Engineer: The surface in question is a mostly helical face of a bacterial DUF86 domain-containing protein, and a nanobody covers it.

The target sequence is: MPRDWRIRRSDIIEACERAMGYVKDVDFTAFQADAMRQDAVVRCIEIIGEAARHMPEDARALFPDVSWEDVVGMRNLLAHEYFGVDLTIVWTTVQEDLPALARSLREK

The starting nanobody is: QVQLVESGGGLVRTGGSLRLSCAASGSISRMSIFKWYRQAPGLQREWIATIGSGSSGVYASSVEGRFTGSRENEETVYLYLNNLEPEDTAVYYCEVLDYSSGEAYWGQGTQVTVSS

Predicted structure:
Amino acid sequence: MPRDWRIRRSDIIEACERAMGYVKDVDFTAFQADAMRQDAVVRCIEIIGEAARHMPEDARALFPDVSWEDVVGMRNLLAHEYFGVDLTIVWTTVQEDLPALARSLREK
Amino acid sequence: QVQLVESGGGLVRTGGSLRLSCAASGSISRMSIFKWYRQAPGLQREWIATIGSGSSGVYASSVEGRFTGSRENEETVYLYLNNLEPEDTAVYYCEVLDYSSGEAYWGQGTQVTVSS
Repeated sequence: MPRDWRIRRSDIIEACERAMGYVKDVDFTAFQADAMRQDAVVRCIEIIGEAARHMPEDARALFPDVSWEDVVGMRNLLAHEYFGVDLTIVWTTVQEDLPALARSLREK
Repeated sequence: QVQLVESGGGLVRTGGSLRLSCAASGSISRMSIFKWYRQAPGLQREWIATIGSGSSGVYASSVEGRFTGSRENEETVYLYLNNLEPEDTAVYYCEVLDYSSGEAYWGQGTQVTVSS
């Protein structure tokens, strides 16, 4: 069955909060050394982008502070198949963009 | 097509400071991420900073505590170089990764020279 947009919103919020939790009390040096944590955060970014891609236009209009093209495009960080994922980009995304996204989506 | 222009390089004495800027021409997304690199004579290009959409940054250990990046807006990022040493002499490059397109764009570089 198709999921309604409120379920997709909840999926995005939950994935943001999981990713933020995975790096709680972790600095970048520790993040660089932990492949399992890296994979977990990357998976959350994939979930966020996929859920955002399915948000209908009229639901997106309810969240004008969200740059939906950027949120859908977050997984483009993961399109670098030749050299792998740039962890500094993943790190700054989880430190800044994910908290802002979760906050924007919760305010409705 | 996005083009980047670095500026703000120059000659400075040991202990001095500079502010580099990187300005994108053309439209980039609000969540684009900027990176700074440098290349000293005879060495390979070195990543030195990644600056997120809200100015948080990750820095190479060689510059941490001395260099600070900030995002002026969607199209412009600064790199503040403090307590410069002769070993910081290099051409400094910026790169932007645009989230929505997945494209990366590079500047041509700006020279920083630190004299004794």

How do they meet?

Analyst: Every structure and outcome here is a prediction, with no binding measurements behind it. Numbering runs sequentially along each chain, without an antibody scheme. The binder's CDR1 reaches target D70, D86 and I89, while CDR2 lies along target T88, E96 and D97. CDR3 places Y99 against target D70, M74 and L77.

Engineer: Round 1 combines M31K, S53Y and Y99R. How does it fare?

Analyst: It ranks far worse than the start. In CDR1, M31 rests against target D70 and D97, which lysine hardly reaches. R99 forms a salt bridge with D97 but loses tyrosine's contacts with M74, N76 and T93. In CDR2, Y53 keeps serine's hydrogen-bond partners. Added positive charge apparently cannot replace a close fit, even among acidic residues.

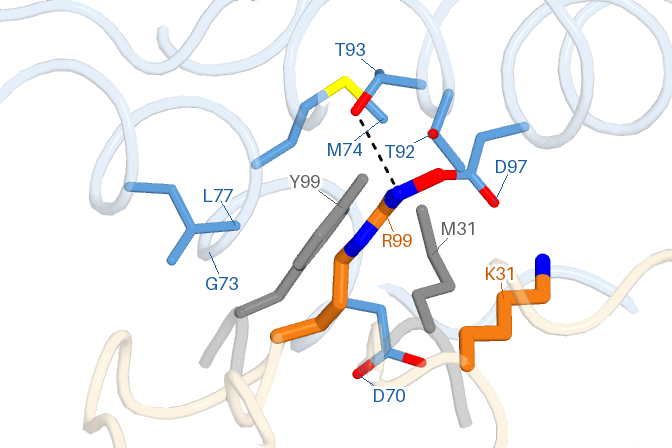
Y99R and M31K near target D70, M74 and D97, with old side chains gray, new ones orange and target residues blue. Each close-up shows one of several predicted models, with close polar atoms joined by dashes; the text counts only contacts that most of the models share.

Engineer: What about G52R, G54Y and Y99L in round 2?

Analyst: A large predicted loss, and the model cannot place this binder reliably. G52 in CDR2 only grazes target T92 and E96, and there may be no room for arginine. Leucine also removes the ring at 99, so the cause is unresolved.

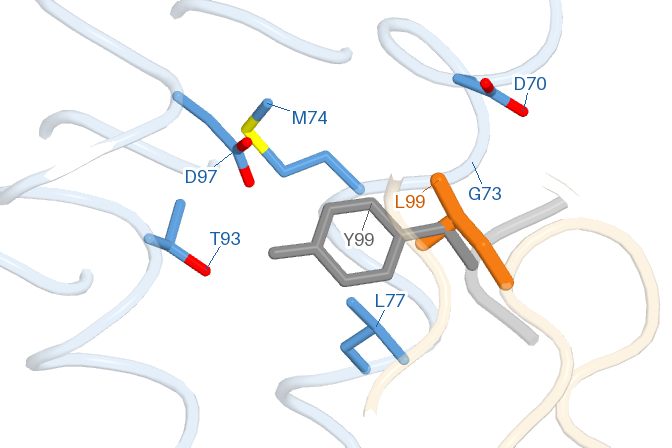
Y99L near target D70, M74 and L77.

Engineer: Round 3 brings G54Y, S56A and S100A.

Analyst: These are predicted to stabilize the complex, and they become the current lead. In CDR2, Y54 keeps its backbone hydrogen bond to target E96 and adds side-chain packing there. A56 gives up serine's side-chain bond to E96 but retains the backbone one. In CDR3, A100 keeps the same contacts with target E69 and N76. The added packing may help, though no mutation is isolated.

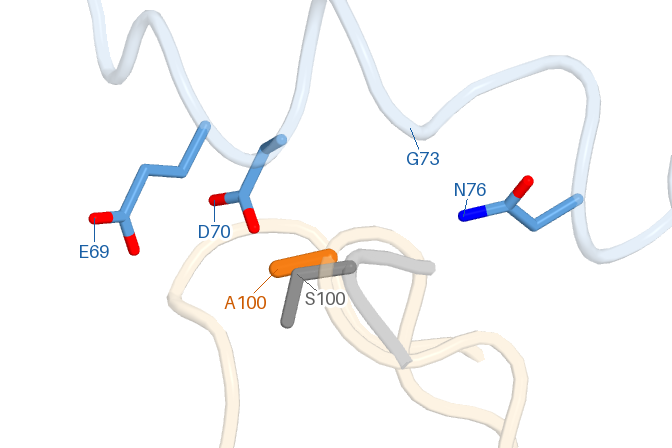
S100A near target E69, D70 and N76.

Engineer: And round 4, with R30K, T50I and G102L?

Analyst: It ranks far worse than the current lead, with no dependable pose. Isoleucine cannot make the side-chain hydrogen bond that T50 in CDR2 offers target T88. Leucine adds bulk where G102 in CDR3 skims target N76 and L77. Either could matter, while lysine is a milder change for R30 in CDR1.

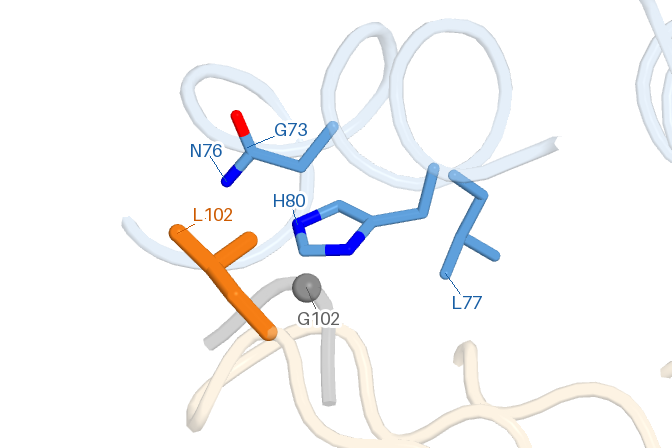
G102L laid onto the earlier design's pose, near target N76, L77 and H80.

Engineer: Round 5 is A56L alone.

Analyst: This is expected to be a stronger binder and takes over as the current lead. Alanine touches only target E96, whereas leucine also reaches T92 and Q95, with the backbone bond intact. Binder V58 loses contact with target W91, yet the trade pays. Leucine probably covers the carbon-rich parts of these polar side chains.

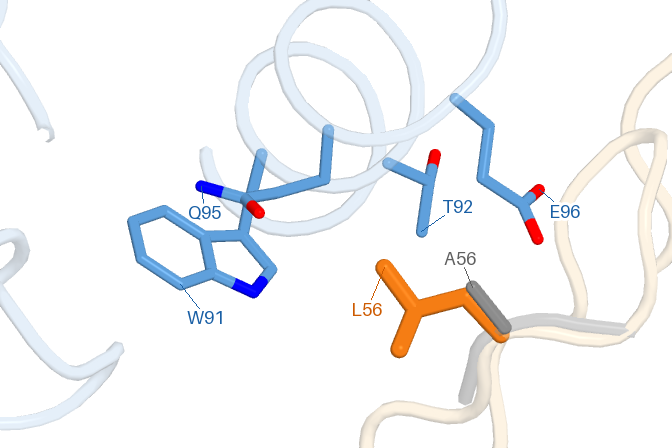
A56L near target T92, Q95 and E96.

Engineer: What comes of M31N, G52T and L56Q in round 6?

Analyst: They are predicted to destabilize the complex greatly, and no trustworthy pose emerges. Polar amides replace two hydrophobic side chains, M31 against target D70 and D97 and L56 against T92, Q95 and E96. Position 52 also gains bulk, and these effects cannot be separated.

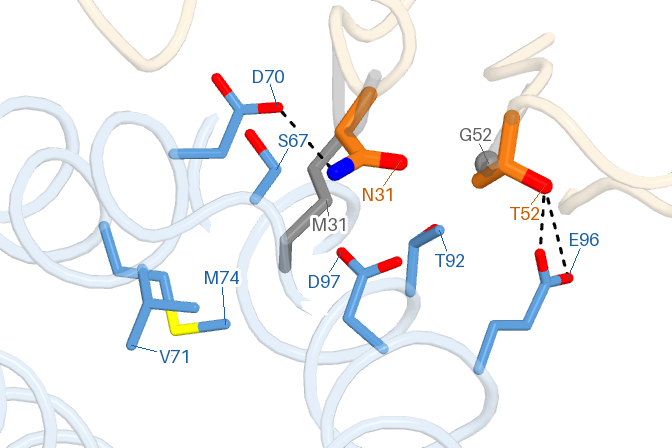
M31N and G52T near target D70, T92, E96 and D97.

Engineer: Round 7 tries R30S.

Analyst: The ranking is about level, so R30 stays. Serine loses the packing against target S67 and the backbone bond to D70, while binder M31 picks up target V71. The arginine seems dispensable.

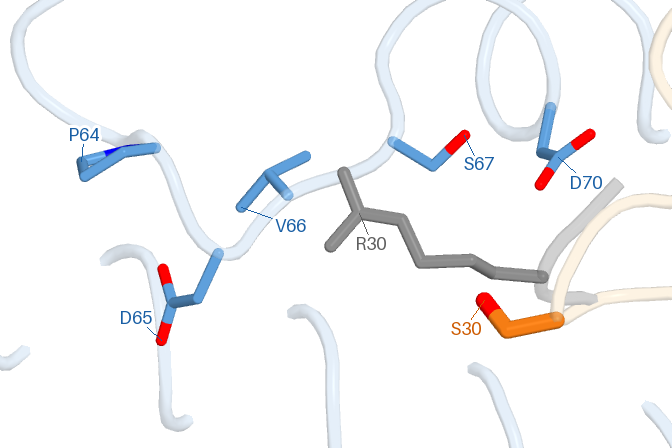
R30S near target S67 and D70.

Engineer: And S29G in round 8?

Analyst: Predicted binding is essentially unchanged, and the current lead stands. Glycine drops the hydrogen bond from this CDR1 serine to target D70. That bond may be worth little because water can substitute for it.

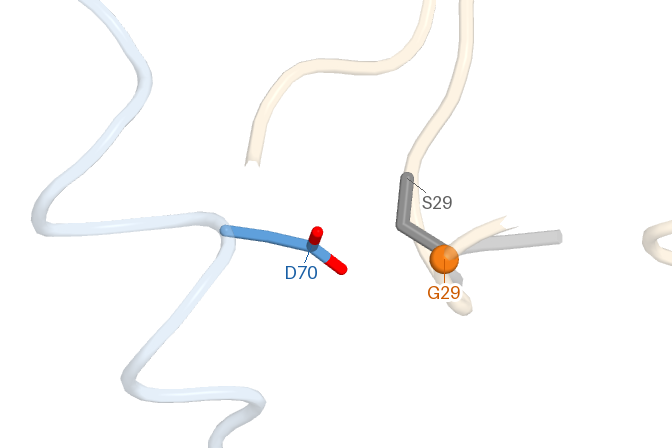
S29G near target D70.

Engineer: Round 9 combines T50R, L97A and Y99F.

Analyst: The predicted loss is large, and the binder's placement is uncertain. Arginine puts a long, charged side chain where T50 fits against target T88. Alanine trims L97 in CDR3, which lies on target L77 and I89. Phenylalanine removes only a hydroxyl at 99, but the blame cannot be assigned.

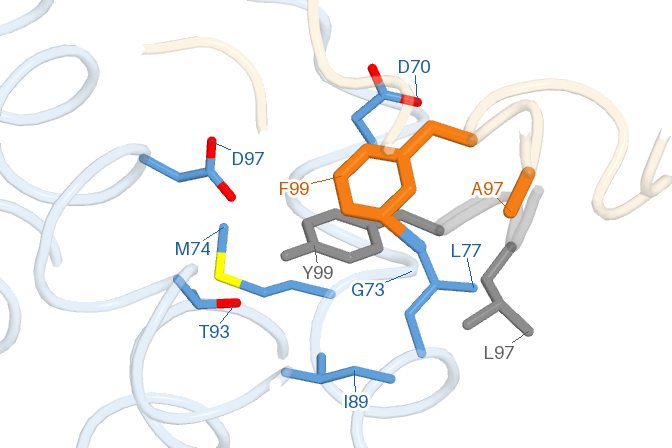
Y99F and L97A near target M74, L77 and I89.

Engineer: How about R30H, I33M and Y99D in round 10?

Analyst: That set is predicted to diminish binding sharply. D99 brings negative charge close to target D70 and loses the contacts with M74, T93 and D97. H30 scarcely touches D70. In CDR1, M33 extends beyond target I89 to L77, T92 and T93, yet the design still falls. Repulsion and the missing ring are plausible causes.

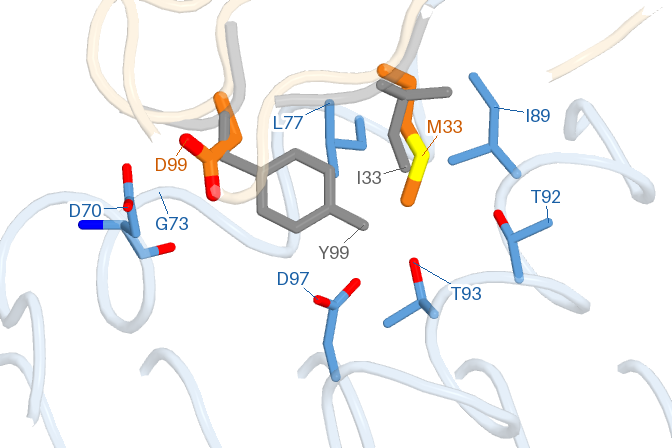
Y99D and I33M near target D70, L77 and I89.

Engineer: Round 11 has S53E, Y54L and L56F.

Analyst: It is expected to be a much weaker binder. E53 replaces serine's hydrogen bond to target D97 with a nearby like charge. L54 loses the contact Y54 makes with target A100. F56 adds target W91, while binder V58 slips off T88. The charge conflict is a reasonable suspect, though not an isolated one.

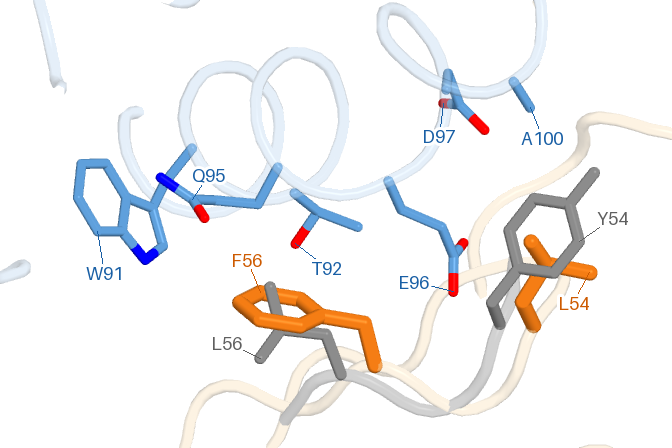
L56F and Y54L near target W91, E96 and A100.

Engineer: What does L97I do in round 12?

Analyst: It ranks about the same, so leucine remains. Isoleucine still touches target L77 but no longer I89. This position appears to tolerate a differently shaped hydrophobic side chain.

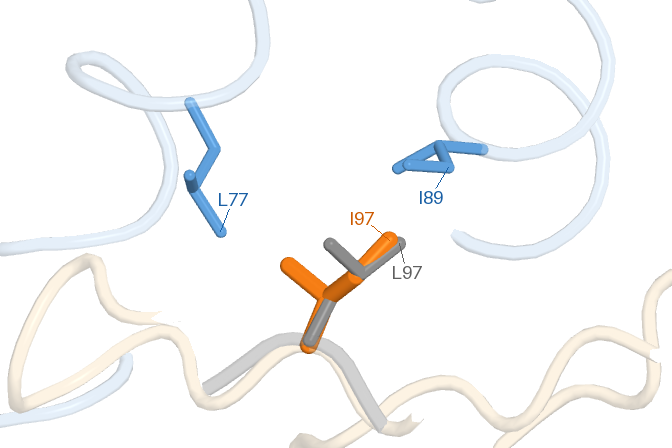
L97I near target L77 and I89.

Engineer: Round 13 introduces K35A, L56I and Y99K.

Analyst: The result ranks far worse. Alanine abolishes the salt bridge between K35 in CDR1 and target D86, and I56 loses target T92. K99 retains packing on target D70, M74 and L77 and pairs with D97, but that new salt bridge does not rescue the combination.

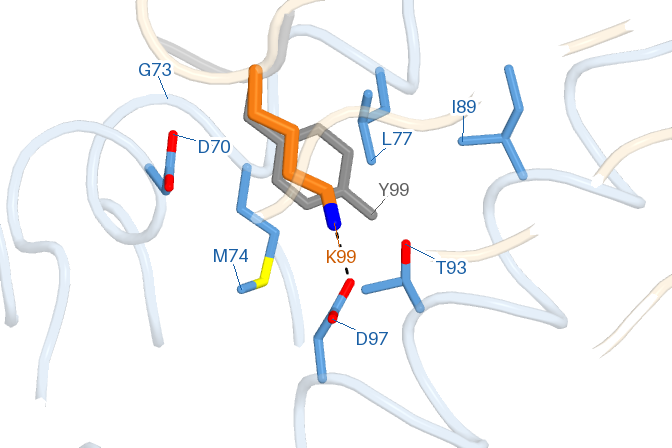
Y99K near target D70, M74, L77 and D97.

Engineer: And T50Y, G52F and S101T in round 14?

Analyst: Another large predicted loss, without a reliable pose. Two rings replace small residues facing target T88, T92 and E96, so crowding is plausible. S101 in CDR3 only brushes target N76. Every variant so far at 50 or 52 leaves the pose uncertain, though always alongside other mutations.

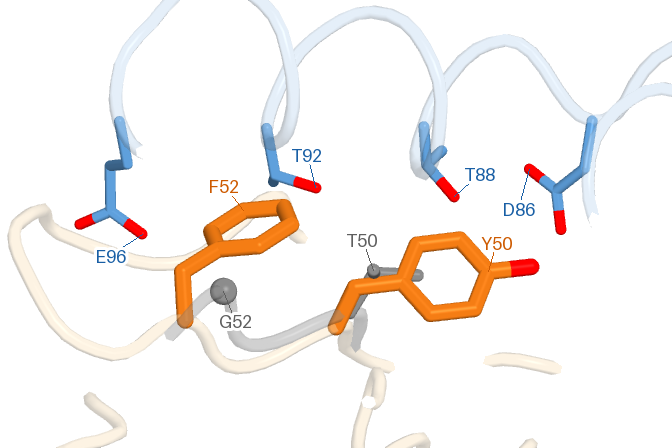
T50Y and G52F laid onto the earlier design's pose, near target T88, T92 and E96.

Engineer: Round 15 makes Y54R, Y99F and A100S.

Analyst: The prediction is neutral, and none is carried forward. R54 trades packing on target A100 for a salt bridge with D97. F99 loses the hydroxyl's bonds to target T93 and D97 but adds packing on I89. S100 drops the backbone bond to target N76. Gains and losses may cancel, but the hydroxyl at 99 looks optional.

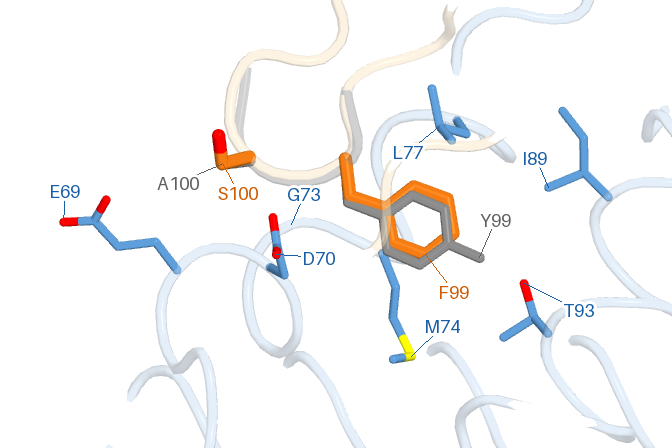
Y99F and A100S near target E69, M74, L77 and I89.

Engineer: What about I33V, S55G and Y99F in round 16?

Analyst: Together they are predicted to boost binding, making this the current lead. V33 still touches target I89, and G55 in CDR2 keeps its backbone bond to E96. F99 exchanges its hydrogen bonds for added contact with I89, while binder M31 gains target V71 and M74. Better hydrophobic packing may explain the gain, but the credit belongs to the set.

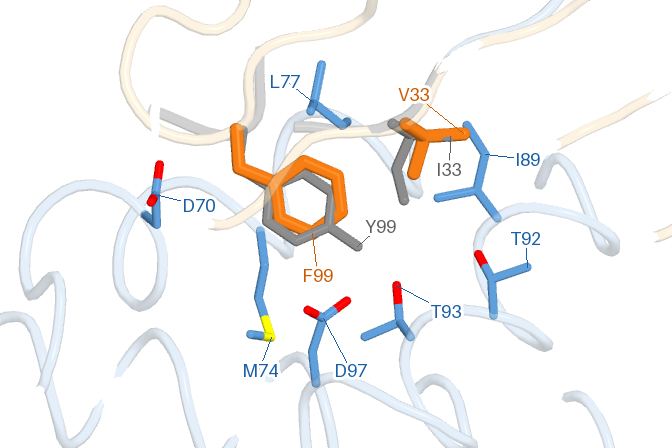
Y99F and I33V near target M74, L77 and I89.

Engineer: Round 17 tries R30Q, V33L and S53D.

Analyst: This ranks worse, so the current lead holds. D53 loses the hydrogen bond to target D97 and sets a like charge beside it, echoing E53. Q30 keeps the backbone bond to target D70 and touches S67, and L33 stays on I89. Binder L97 gains target H80, but M31 loses V71 and M74. Repulsion and looser packing could both contribute.

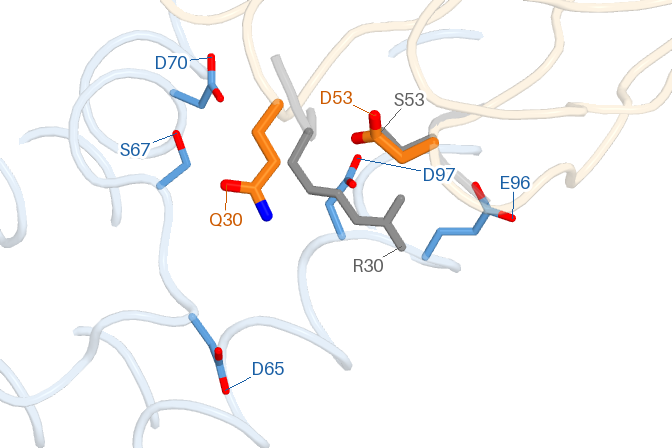
R30Q and S53D near target D70, E96 and D97.

Engineer: Which design is best overall?

Analyst: The one from round 16, which ranks far better than the start and has a confidently predicted interface. It carries I33V, G54Y, S55G, S56L, Y99F and S100A.

Its sequence is: QVQLVESGGGLVRTGGSLRLSCAASGSISRMSVFKWYRQAPGLQREWIATIGSYGLGVYASSVEGRFTGSRENEETVYLYLNNLEPEDTAVYYCEVLDFASGEAYWGQGTQVTVSS

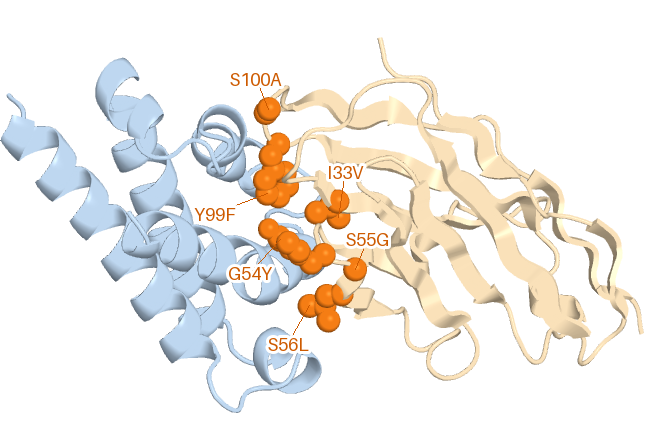
The whole final complex, with the target pale blue, the binder pale orange and side chains that differ from the start as orange spheres.

Engineer: So what does this target want from a binder?

Analyst: The predictions favor hydrophobic packing framed by polar anchors. On the binder, an uncharged ring at 99 covers target M74, L77 and I89, supported by M31, a compact hydrophobic residue at 33, and leucine or isoleucine at 97. Leucine at 56, the only gain traced to a single mutation, covers target T92, Q95 and E96, and Y54 adds packing nearby.

They also favor keeping the backbone bonds from binder positions 53 to 56 to target E96, along with K35 facing target D86, T50 facing T88 and S53 facing D97. Binder positions 29 and 30 are more forgiving.

The things to avoid are acidic residues at 53, either charge at 99, and bulk at 50 or 52. Those warnings come from combined mutations, so each is an inference.